# Antibody Fv design against a Methylobacterium helix-turn-helix protein

The target is a helix-turn-helix domain-containing protein from Methylobacterium, and the sequence used may be just one domain of it.

Target sequence: MNPRPAPLLNTVAATQSRLGLGRTKVLALVKAQDLEAVKVGRRTLVTEASIERLVDRLPRVGAATTRISK

Starting Fv: VH: QVQLVQSGGGVVQPRRSLRLSCAASGFTFSDYEMHWVRQAPGKGLEWVAVIGRSGSYQYYADSVKGRFTVSRDNSKNTLYLQMNSLRAEDTSVYYCARANYVELDGLSFSIHFDTWGQGTLVTVSS VL: QPVLTQPPSASGSPGQRVTISCSGSSSNIGRNYMNWYQQLPGTAPKLLIYSNNKRPSGVPDRFSGSKSGTSASLAISGLQSEDEAVYYCAASENRNLGSVVFGGGTKLTVL

Backbone model:
């Protein structure tokens, strides 16, 4: 089964599924502007481009962190 | 030890091109987002560009959009800045910088530049 | 032009405490984590403070950072002659896009 192209705009629920995160975390990322969202009517929709950028920019497990002082 | 070693600067005439290089060692280069920051003589720091870990994502300051291209070769642990259509106002020391992330309070990510190259002077002068 | 505003200069005598301010807006300082960089004469910048108030390894505890509202501050206690440098505050401009803004820098003179 071939994957379908991702939509340009994603519901919060679709964003949760795409990122493997809970609703509270996704909404916090939108509030912090780590994800970009638009309003369409009363719905909050997350742009596919911002999801892709977030995934590319997220810290990798095992990478050095700036907590090098403690 | 983490190190960024830069090369490729010099004196060039306006409208010409230069390519800067930044060689990384002491860390897994492909795990890190990389940035370019410049500093005009006697002036402050100005952010120039970012490139994502894979090299598929780039973003630029408005002052250089359409003229500069950031790229990376993860097999060679090297970051590049291609500077085209150079202007006098591009005269600066150019720094490459490694970005790192800290998750604070579980809700957002902070980036900062934990390692800088030594800087490469580019002078655009007729 | 930088969105973050710093005084262009500061000064202090050895052993004293100096603070360097960084003023912005709710959209940059208010919601972002602040970093501070030290640039000694003729050298590359060096990370001094990250995430508002955290020190990387090798930075003495006489350097401290704080943030309140739309203002951030770097404090240097026990001032030493080798602290003479330019200090920059920095924050994300757009976190999703990855852009960063620096303050204009504060030249610290040790008297």

The site spans helices, loops and short strands. It includes a stretch around D34 and an arginine-rich segment containing R53, R57 and R60. Binder residues are labelled heavy or light and numbered sequentially along each chain, without an antibody numbering scheme; unlabelled residues are the target's. All structures and binding effects here are computed, and none is measured. Each trial edits the incumbent, the best design so far.

Trial 1. With heavy Y101E+S108D, both in CDR-H3, predicted binding is essentially unchanged. Heavy Y101 hydrogen-bonds to the R57 backbone and rests against P59, whereas glutamate only grazes P59 and T65. The aspartate gives up the serine's faint contact with D34. New contacts elsewhere, from heavy D114 to T66, light K54 to I68 and light S57 to R67, may offset these losses. The starting design remains the incumbent.

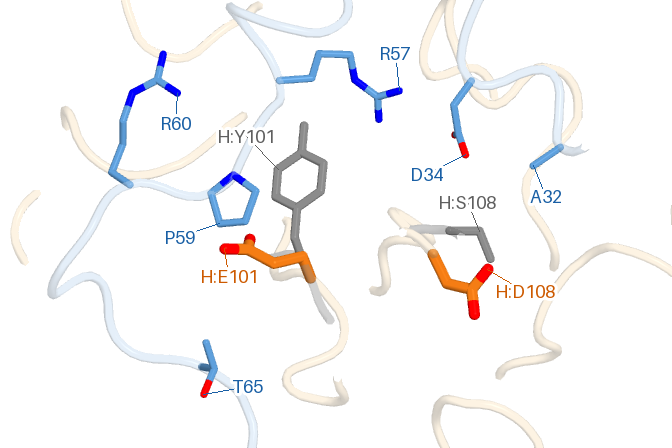
Heavy Y101E+S108D near target D34, R57, P59 and T65, with old side chains gray, new ones orange and target residues blue. Throughout, dashed lines are the polar contacts of just the one model drawn; the text counts only contacts that most of the models share.

Trial 2. Heavy V102D, also in CDR-H3, leaves predicted binding about where it was. The valine only brushes T66, and the aspartate finds no stable partner. Heavy F109 trades its contact with P59 for D34, L54 and R57. There seems to be little to lose at this position in this pose, and the edit is not kept.

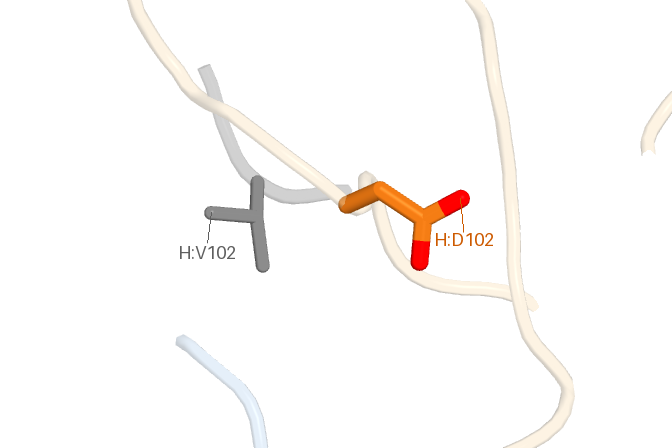
Heavy V102D, with the old binder laid onto the new pose and no target residue close enough to draw.

Trial 3. Heavy R53I+light N96D is predicted to impair binding. In CDR-H2, heavy R53 hydrogen-bonds to the backbone of D56 and L58, which an isoleucine side chain cannot do. In CDR-L3, light N96 bonds to the backbone of D34 and S50 and to target R53. Aspartate would remove its side-chain hydrogen-bond donor and put a negative charge beside D34. The variant has no reliable pose, so these explanations are tentative and either edit could be responsible. Both are dropped.

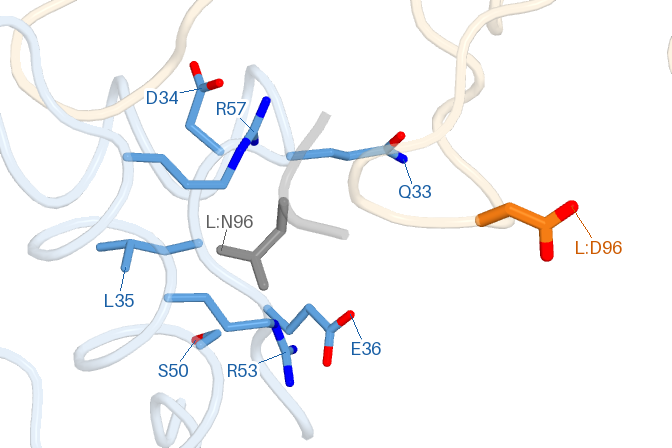
Light N96D laid onto the earlier design's pose, near target D34, S50 and R53.

Trial 4. Light R95S, in CDR-L3, is predicted to destabilize the complex. The arginine forms a salt bridge with D34, lies against A32 and hydrogen-bonds to its backbone. Serine has neither the charge nor the reach for this. The variant's placement is uncertain, but this single edit suggests that the arginine is an anchor, and it stays.

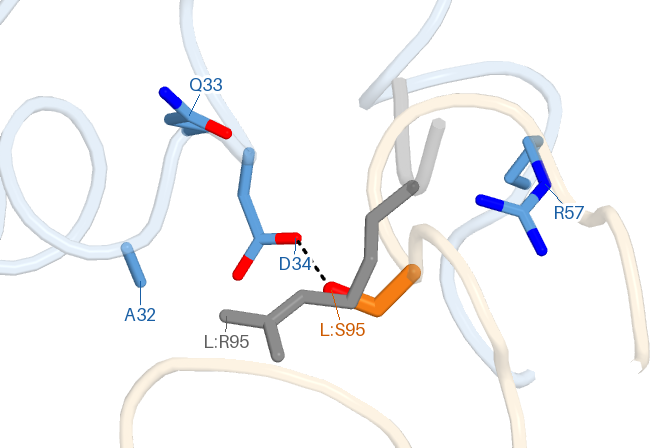
Light R95S with target A32, Q33, D34 and R57.

Trial 5. For heavy E33D+light N96T, predicted binding is reduced. Heavy E33, in CDR-H1, pairs with R57, and the shorter aspartate may not reach it. Threonine replaces the amide of light N96 with a short, branched side chain that probably cannot support the same hydrogen bonds. Again no dependable pose emerges and the two effects cannot be separated. Neither edit is kept.

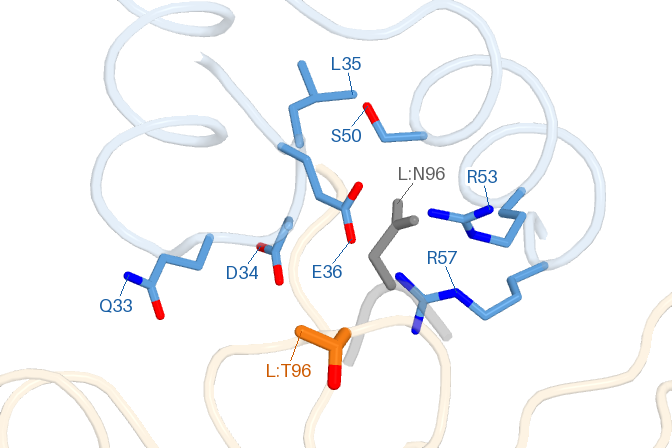
Light N96T near target D34, S50 and R53.

Trial 6. Heavy D114E, at the base of CDR-H3, is predicted to improve binding. Neither acid holds a lasting contact with the target. Elsewhere, heavy Y32 and heavy Y101 settle against A63, and heavy F109 meets R57. The longer side chain may change how the loop sits, though its own contacts do not explain the gain. This variant becomes the incumbent.

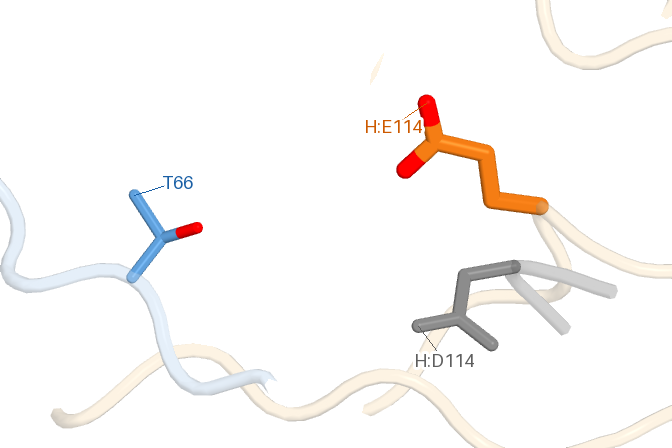
Heavy D114E with target T66.

Trial 7. Predicted binding is reduced by heavy H112Y in CDR-H3. The histidine has no persistent target contact, and the tyrosine only skims R67 and I68. Heavy R53 gains a contact with R57, but heavy Y32 and heavy Y101 lose A63, and heavy D31 loses R60. The larger ring plausibly disturbs the neighboring loops for little return, so it is discarded.

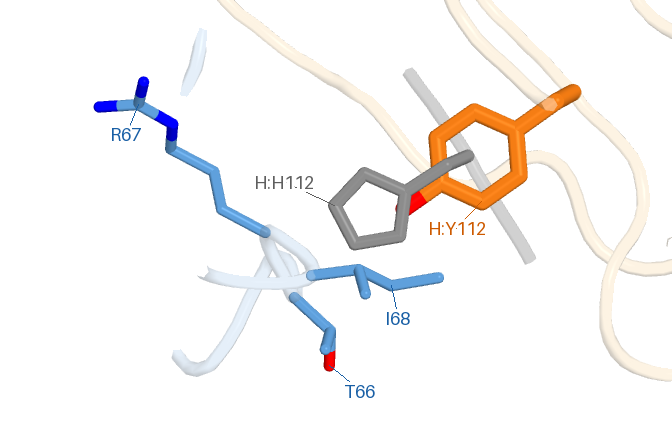
Heavy H112Y beside target T66, R67 and I68.

Trial 8. Heavy I111E+light Y50F is predicted to stabilize the complex. In CDR-H3, an isoleucine that hardly reaches R57 becomes a glutamate that forms a salt bridge with it. Light position 50, in the framework, loses its hydroxyl and keeps its ring against T66. Light N96 also gains backbone hydrogen bonds with Q33 and R57. The new charge pair is an appealing explanation, but this trial cannot divide the credit. Both edits enter the incumbent.

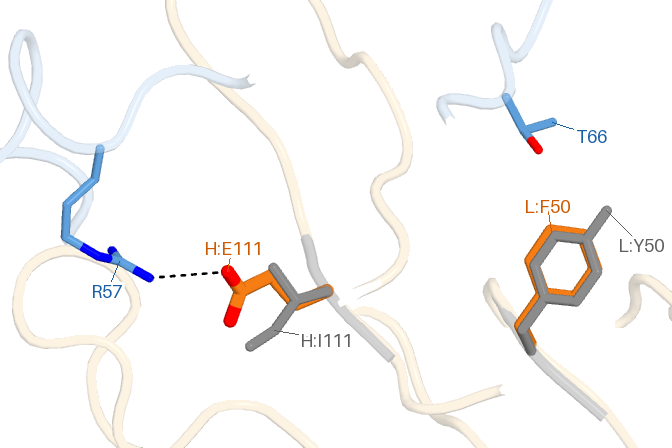
Heavy I111E+light Y50F with target R57 and T66.

Trial 9. Heavy E111W is predicted to impair binding. Tryptophan lies against R57 but cannot replace the salt bridge. Other CDR-H3 contacts go too: heavy D105 loses its salt bridge with K25, and heavy L107 leaves L19 and L54. Together with the earlier isoleucine, this suggests that the position is better served by an acid than by hydrophobic bulk. The glutamate is retained.

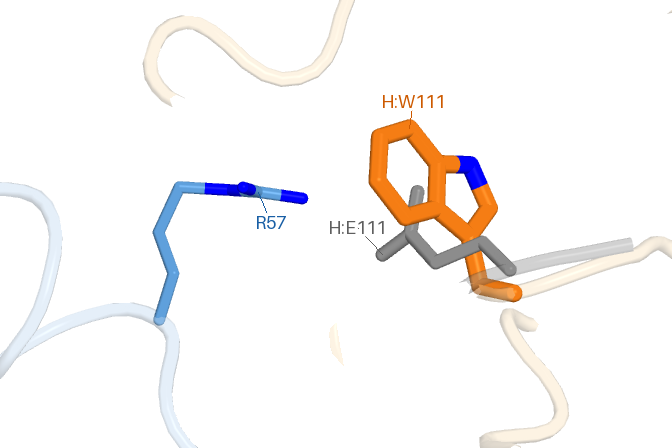
Heavy E111W with target R57.

Trial 10. With light R31G+F50Y, predicted binding is sharply reduced. Light R31, in CDR-L1, lies along A32 and Q33 and hydrogen-bonds to Q33, and glycine keeps none of this. The restored tyrosine loses the phenylalanine's contact with T66. Heavy Y101 also leaves A63, and heavy L107 exchanges L19 and L54 for L29. Both edited positions lose their hold, so either could account for the drop. The incumbent stands.

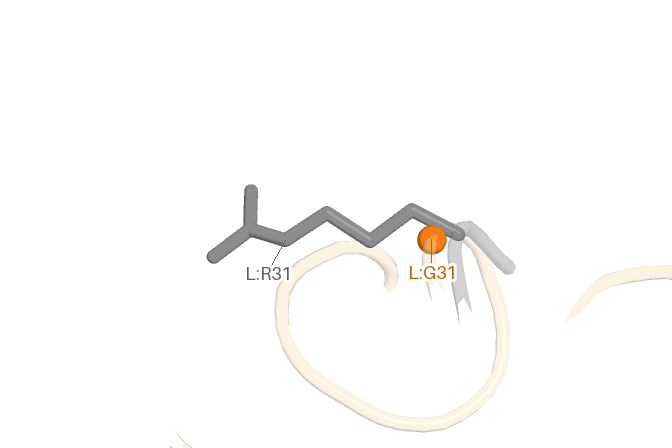
Light R31G, with the old binder laid onto the new pose and no target residue near enough to show.

Trial 11. Heavy S110T, in CDR-H3, is predicted to destabilize the complex severely. Neither residue makes steady contact with the target, yet the pose shifts. Heavy Y32 loses A63 and A64, while heavy E33 pairs with target R53 and comes close to the like-charged D56. The added methyl group may alter the loop's shape, since a β-branched residue restricts the backbone more than serine does. The edit is rejected.

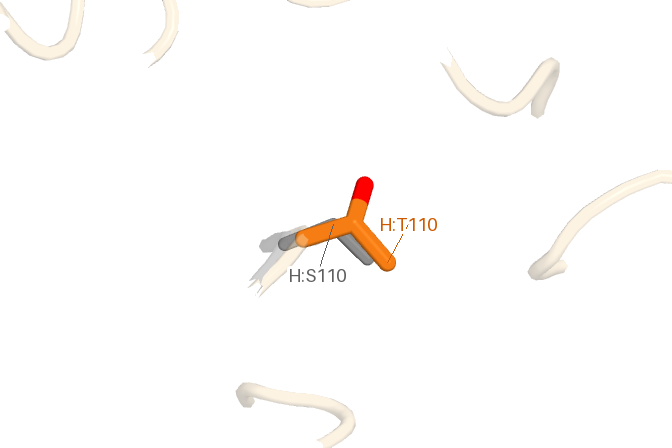
Heavy S110T, with the old binder laid onto the new pose and no target residue within drawing range.

Trial 12. Combining heavy S110T+H112Y is predicted to impair binding. Neither position engages the target before or after, and the pose again moves. Heavy E33 approaches D56, heavy Y32 loses A63 and its hydrogen bond to A64, and heavy R53 leaves R60. The penalty is smaller than for the threonine alone, perhaps helped by a new hydrogen bond from heavy Y101 to R57. Neither edit is carried forward.

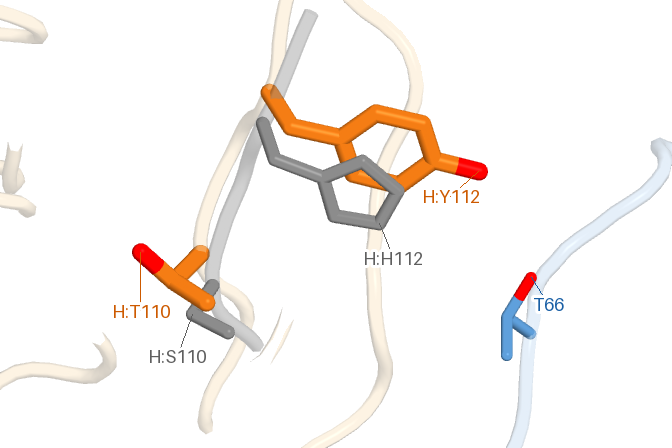
Heavy S110T+H112Y with target T66.

Trial 13. Predicted binding is improved by heavy R53Y+light Y33R. The heavy-chain arginine bonds to the backbone of D56 and L58, but sits beside the positive charge of R60. Tyrosine removes that likely repulsion, bonds to the backbone of R57 and L58, and lays its ring against R57, L58 and R60. In CDR-L1, light position 33 goes from no regular contact to a glancing one with I68. Heavy E103 also gains a backbone hydrogen bond with I68. The tyrosine has the clearer chemical rationale, but neither edit is tested alone. Both join the incumbent.

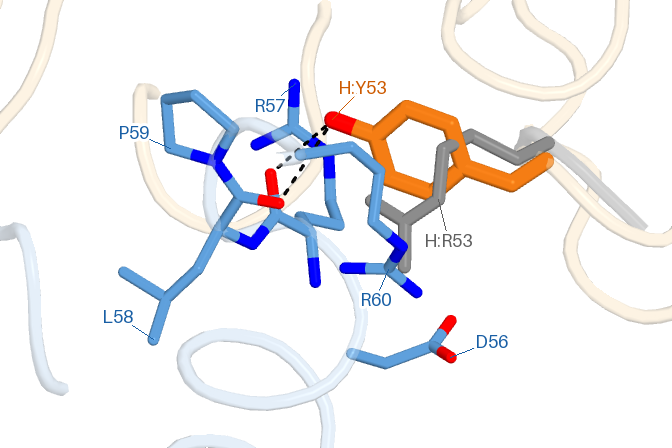
Heavy R53Y among target D56, R57, L58, P59 and R60.

Trial 14. Light R31L+L97Y makes no clear difference to predicted binding. Leucine gives up the arginine's hydrogen bond to Q33 but covers both A32 and Q33. In CDR-L3, tyrosine keeps the old leucine's contact with target R53, extends to E36 and hydrogen-bonds to both. A loss and a gain may cancel, or both edits may be neutral. The incumbent is unchanged.

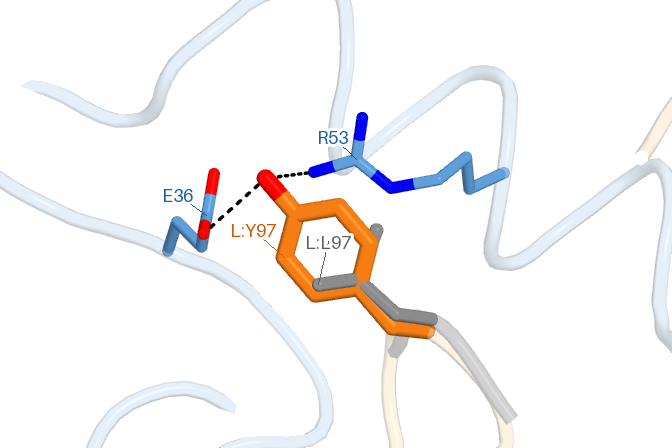
Light L97Y with target E36 and R53.

Trial 15. Heavy Y101W is predicted to impair binding greatly. In this incumbent the tyrosine nestles against P59, A63 and T65, and its backbone pairs with A64 and T66. Tryptophan keeps only P59. Heavy Y32 loses contact with A64, heavy V102 with I68 and heavy E103 with T66, and new hydrogen bonds to T66 from heavy N100 and heavy H112 do not compensate. The larger ring probably disrupts the backbone pairing. Glutamate was tolerated here in trial 1, but it is smaller and that design had not formed this pairing. The tyrosine stays.

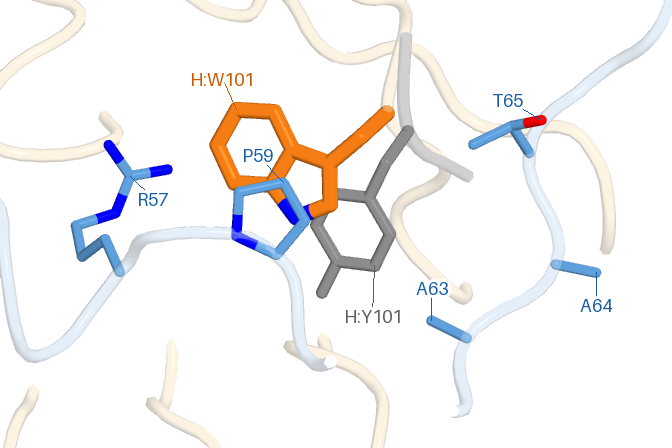
Heavy Y101W near target P59, A63, A64 and T65.

Trial 16. With heavy D31Y in CDR-H1, predicted binding is reduced. The aspartate touches R60, and tyrosine extends that contact to G62 and A63. Contacts also appear with S69, K25 and P59 elsewhere. However, heavy Y32 loses contact with A64, heavy Y101 loses its backbone bond to A64, and the salt bridge from heavy D105 to K25 breaks. The added surface seems to be worth less than what it displaces, and removing an acid near R60 may also cost something. The edit is dropped.

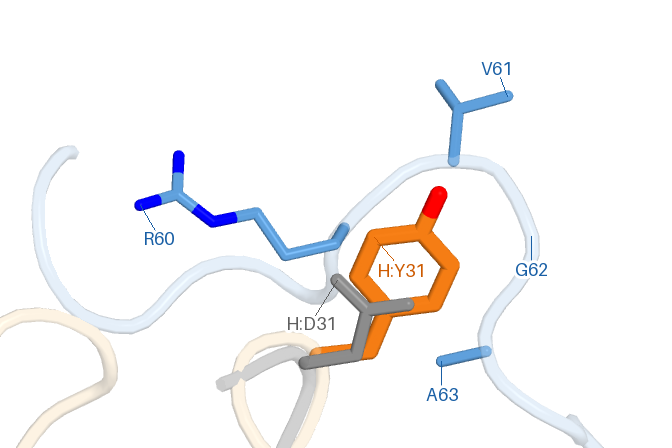
Heavy D31Y alongside target R60, V61, G62 and A63.

Trial 17. Heavy Y53R+light F50Y is predicted to destabilize the complex substantially. The arginine regains backbone bonds to D56 and L58, but now sits near the positive charges of both R60 and R67. The light-chain tyrosine again loses T66. The pose shifts, taking heavy Y32 away from A63 and A64 and heavy D31 away from R60. Charge repulsion may contribute, but light F50Y is shared with the large drop in trial 10 and could matter as much. Neither reversion is kept.

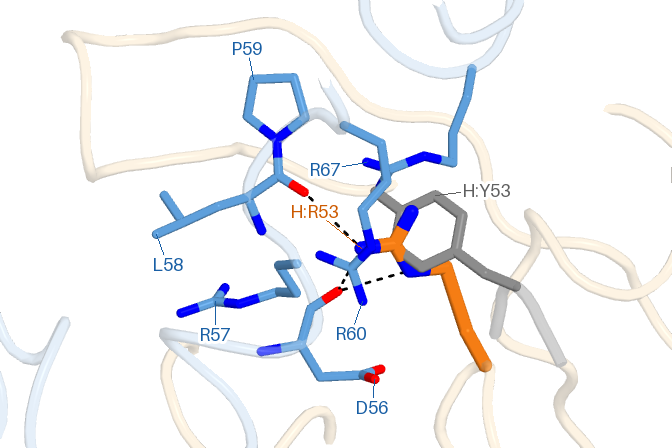
Heavy Y53R near target D56, R57, L58, R60 and R67.

The best design is the incumbent from trial 13, which carries heavy R53Y+I111E+D114E and light Y33R+Y50F. Its predicted binding is much better than that of the start, and its interface is modelled with confidence.

Final Fv: VH: QVQLVQSGGGVVQPRRSLRLSCAASGFTFSDYEMHWVRQAPGKGLEWVAVIGYSGSYQYYADSVKGRFTVSRDNSKNTLYLQMNSLRAEDTSVYYCARANYVELDGLSFSEHFETWGQGTLVTVSS VL: QPVLTQPPSASGSPGQRVTISCSGSSSNIGRNRMNWYQQLPGTAPKLLIFSNNKRPSGVPDRFSGSKSGTSASLAISGLQSEDEAVYYCAASENRNLGSVVFGGGTKLTVL

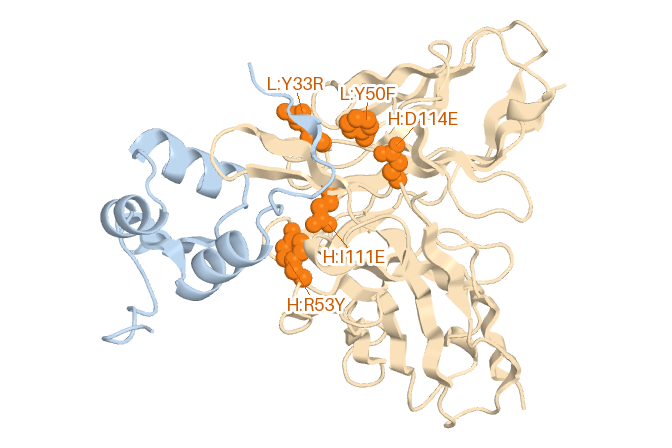
The whole final complex, with the target pale blue, the binder pale orange and the side chains that differ from the start as orange spheres.

The predictions favor a binder that meets this target's charges with opposite ones. R57 is central, held by glutamates at heavy 33 and 111 and flanked by heavy Y53, heavy Y57 and heavy F109. Heavy E103 pairs with R67 and heavy D105 with K25. The acidic D34 is best met by arginine at light 95, with the amide of light N96 bridging D34, S50 and target R53.

They also favor close packing and backbone pairing along the target's C-terminal stretch. Heavy Y101 and heavy E103 pair with the backbone from A64 to I68, heavy Y32 covers A63 and A64, and heavy L107 supplies a hydrophobic side chain for L19, L21, L54 and L58. Tyrosine at heavy 53 and phenylalanine at light 50 are preferred, although both are supported only by paired edits.

The changes to avoid are larger rings at heavy 31, 101, 111 and 112, threonine in place of heavy S110, and loss of light R95. With less certainty, the predictions also disfavor a positive charge beside R60, a shorter acid at heavy 33, glycine at light 31 and replacement of light N96. CDR-H3 positions that do not touch the target can still change predicted binding, so an edit is best judged by what happens across the whole interface.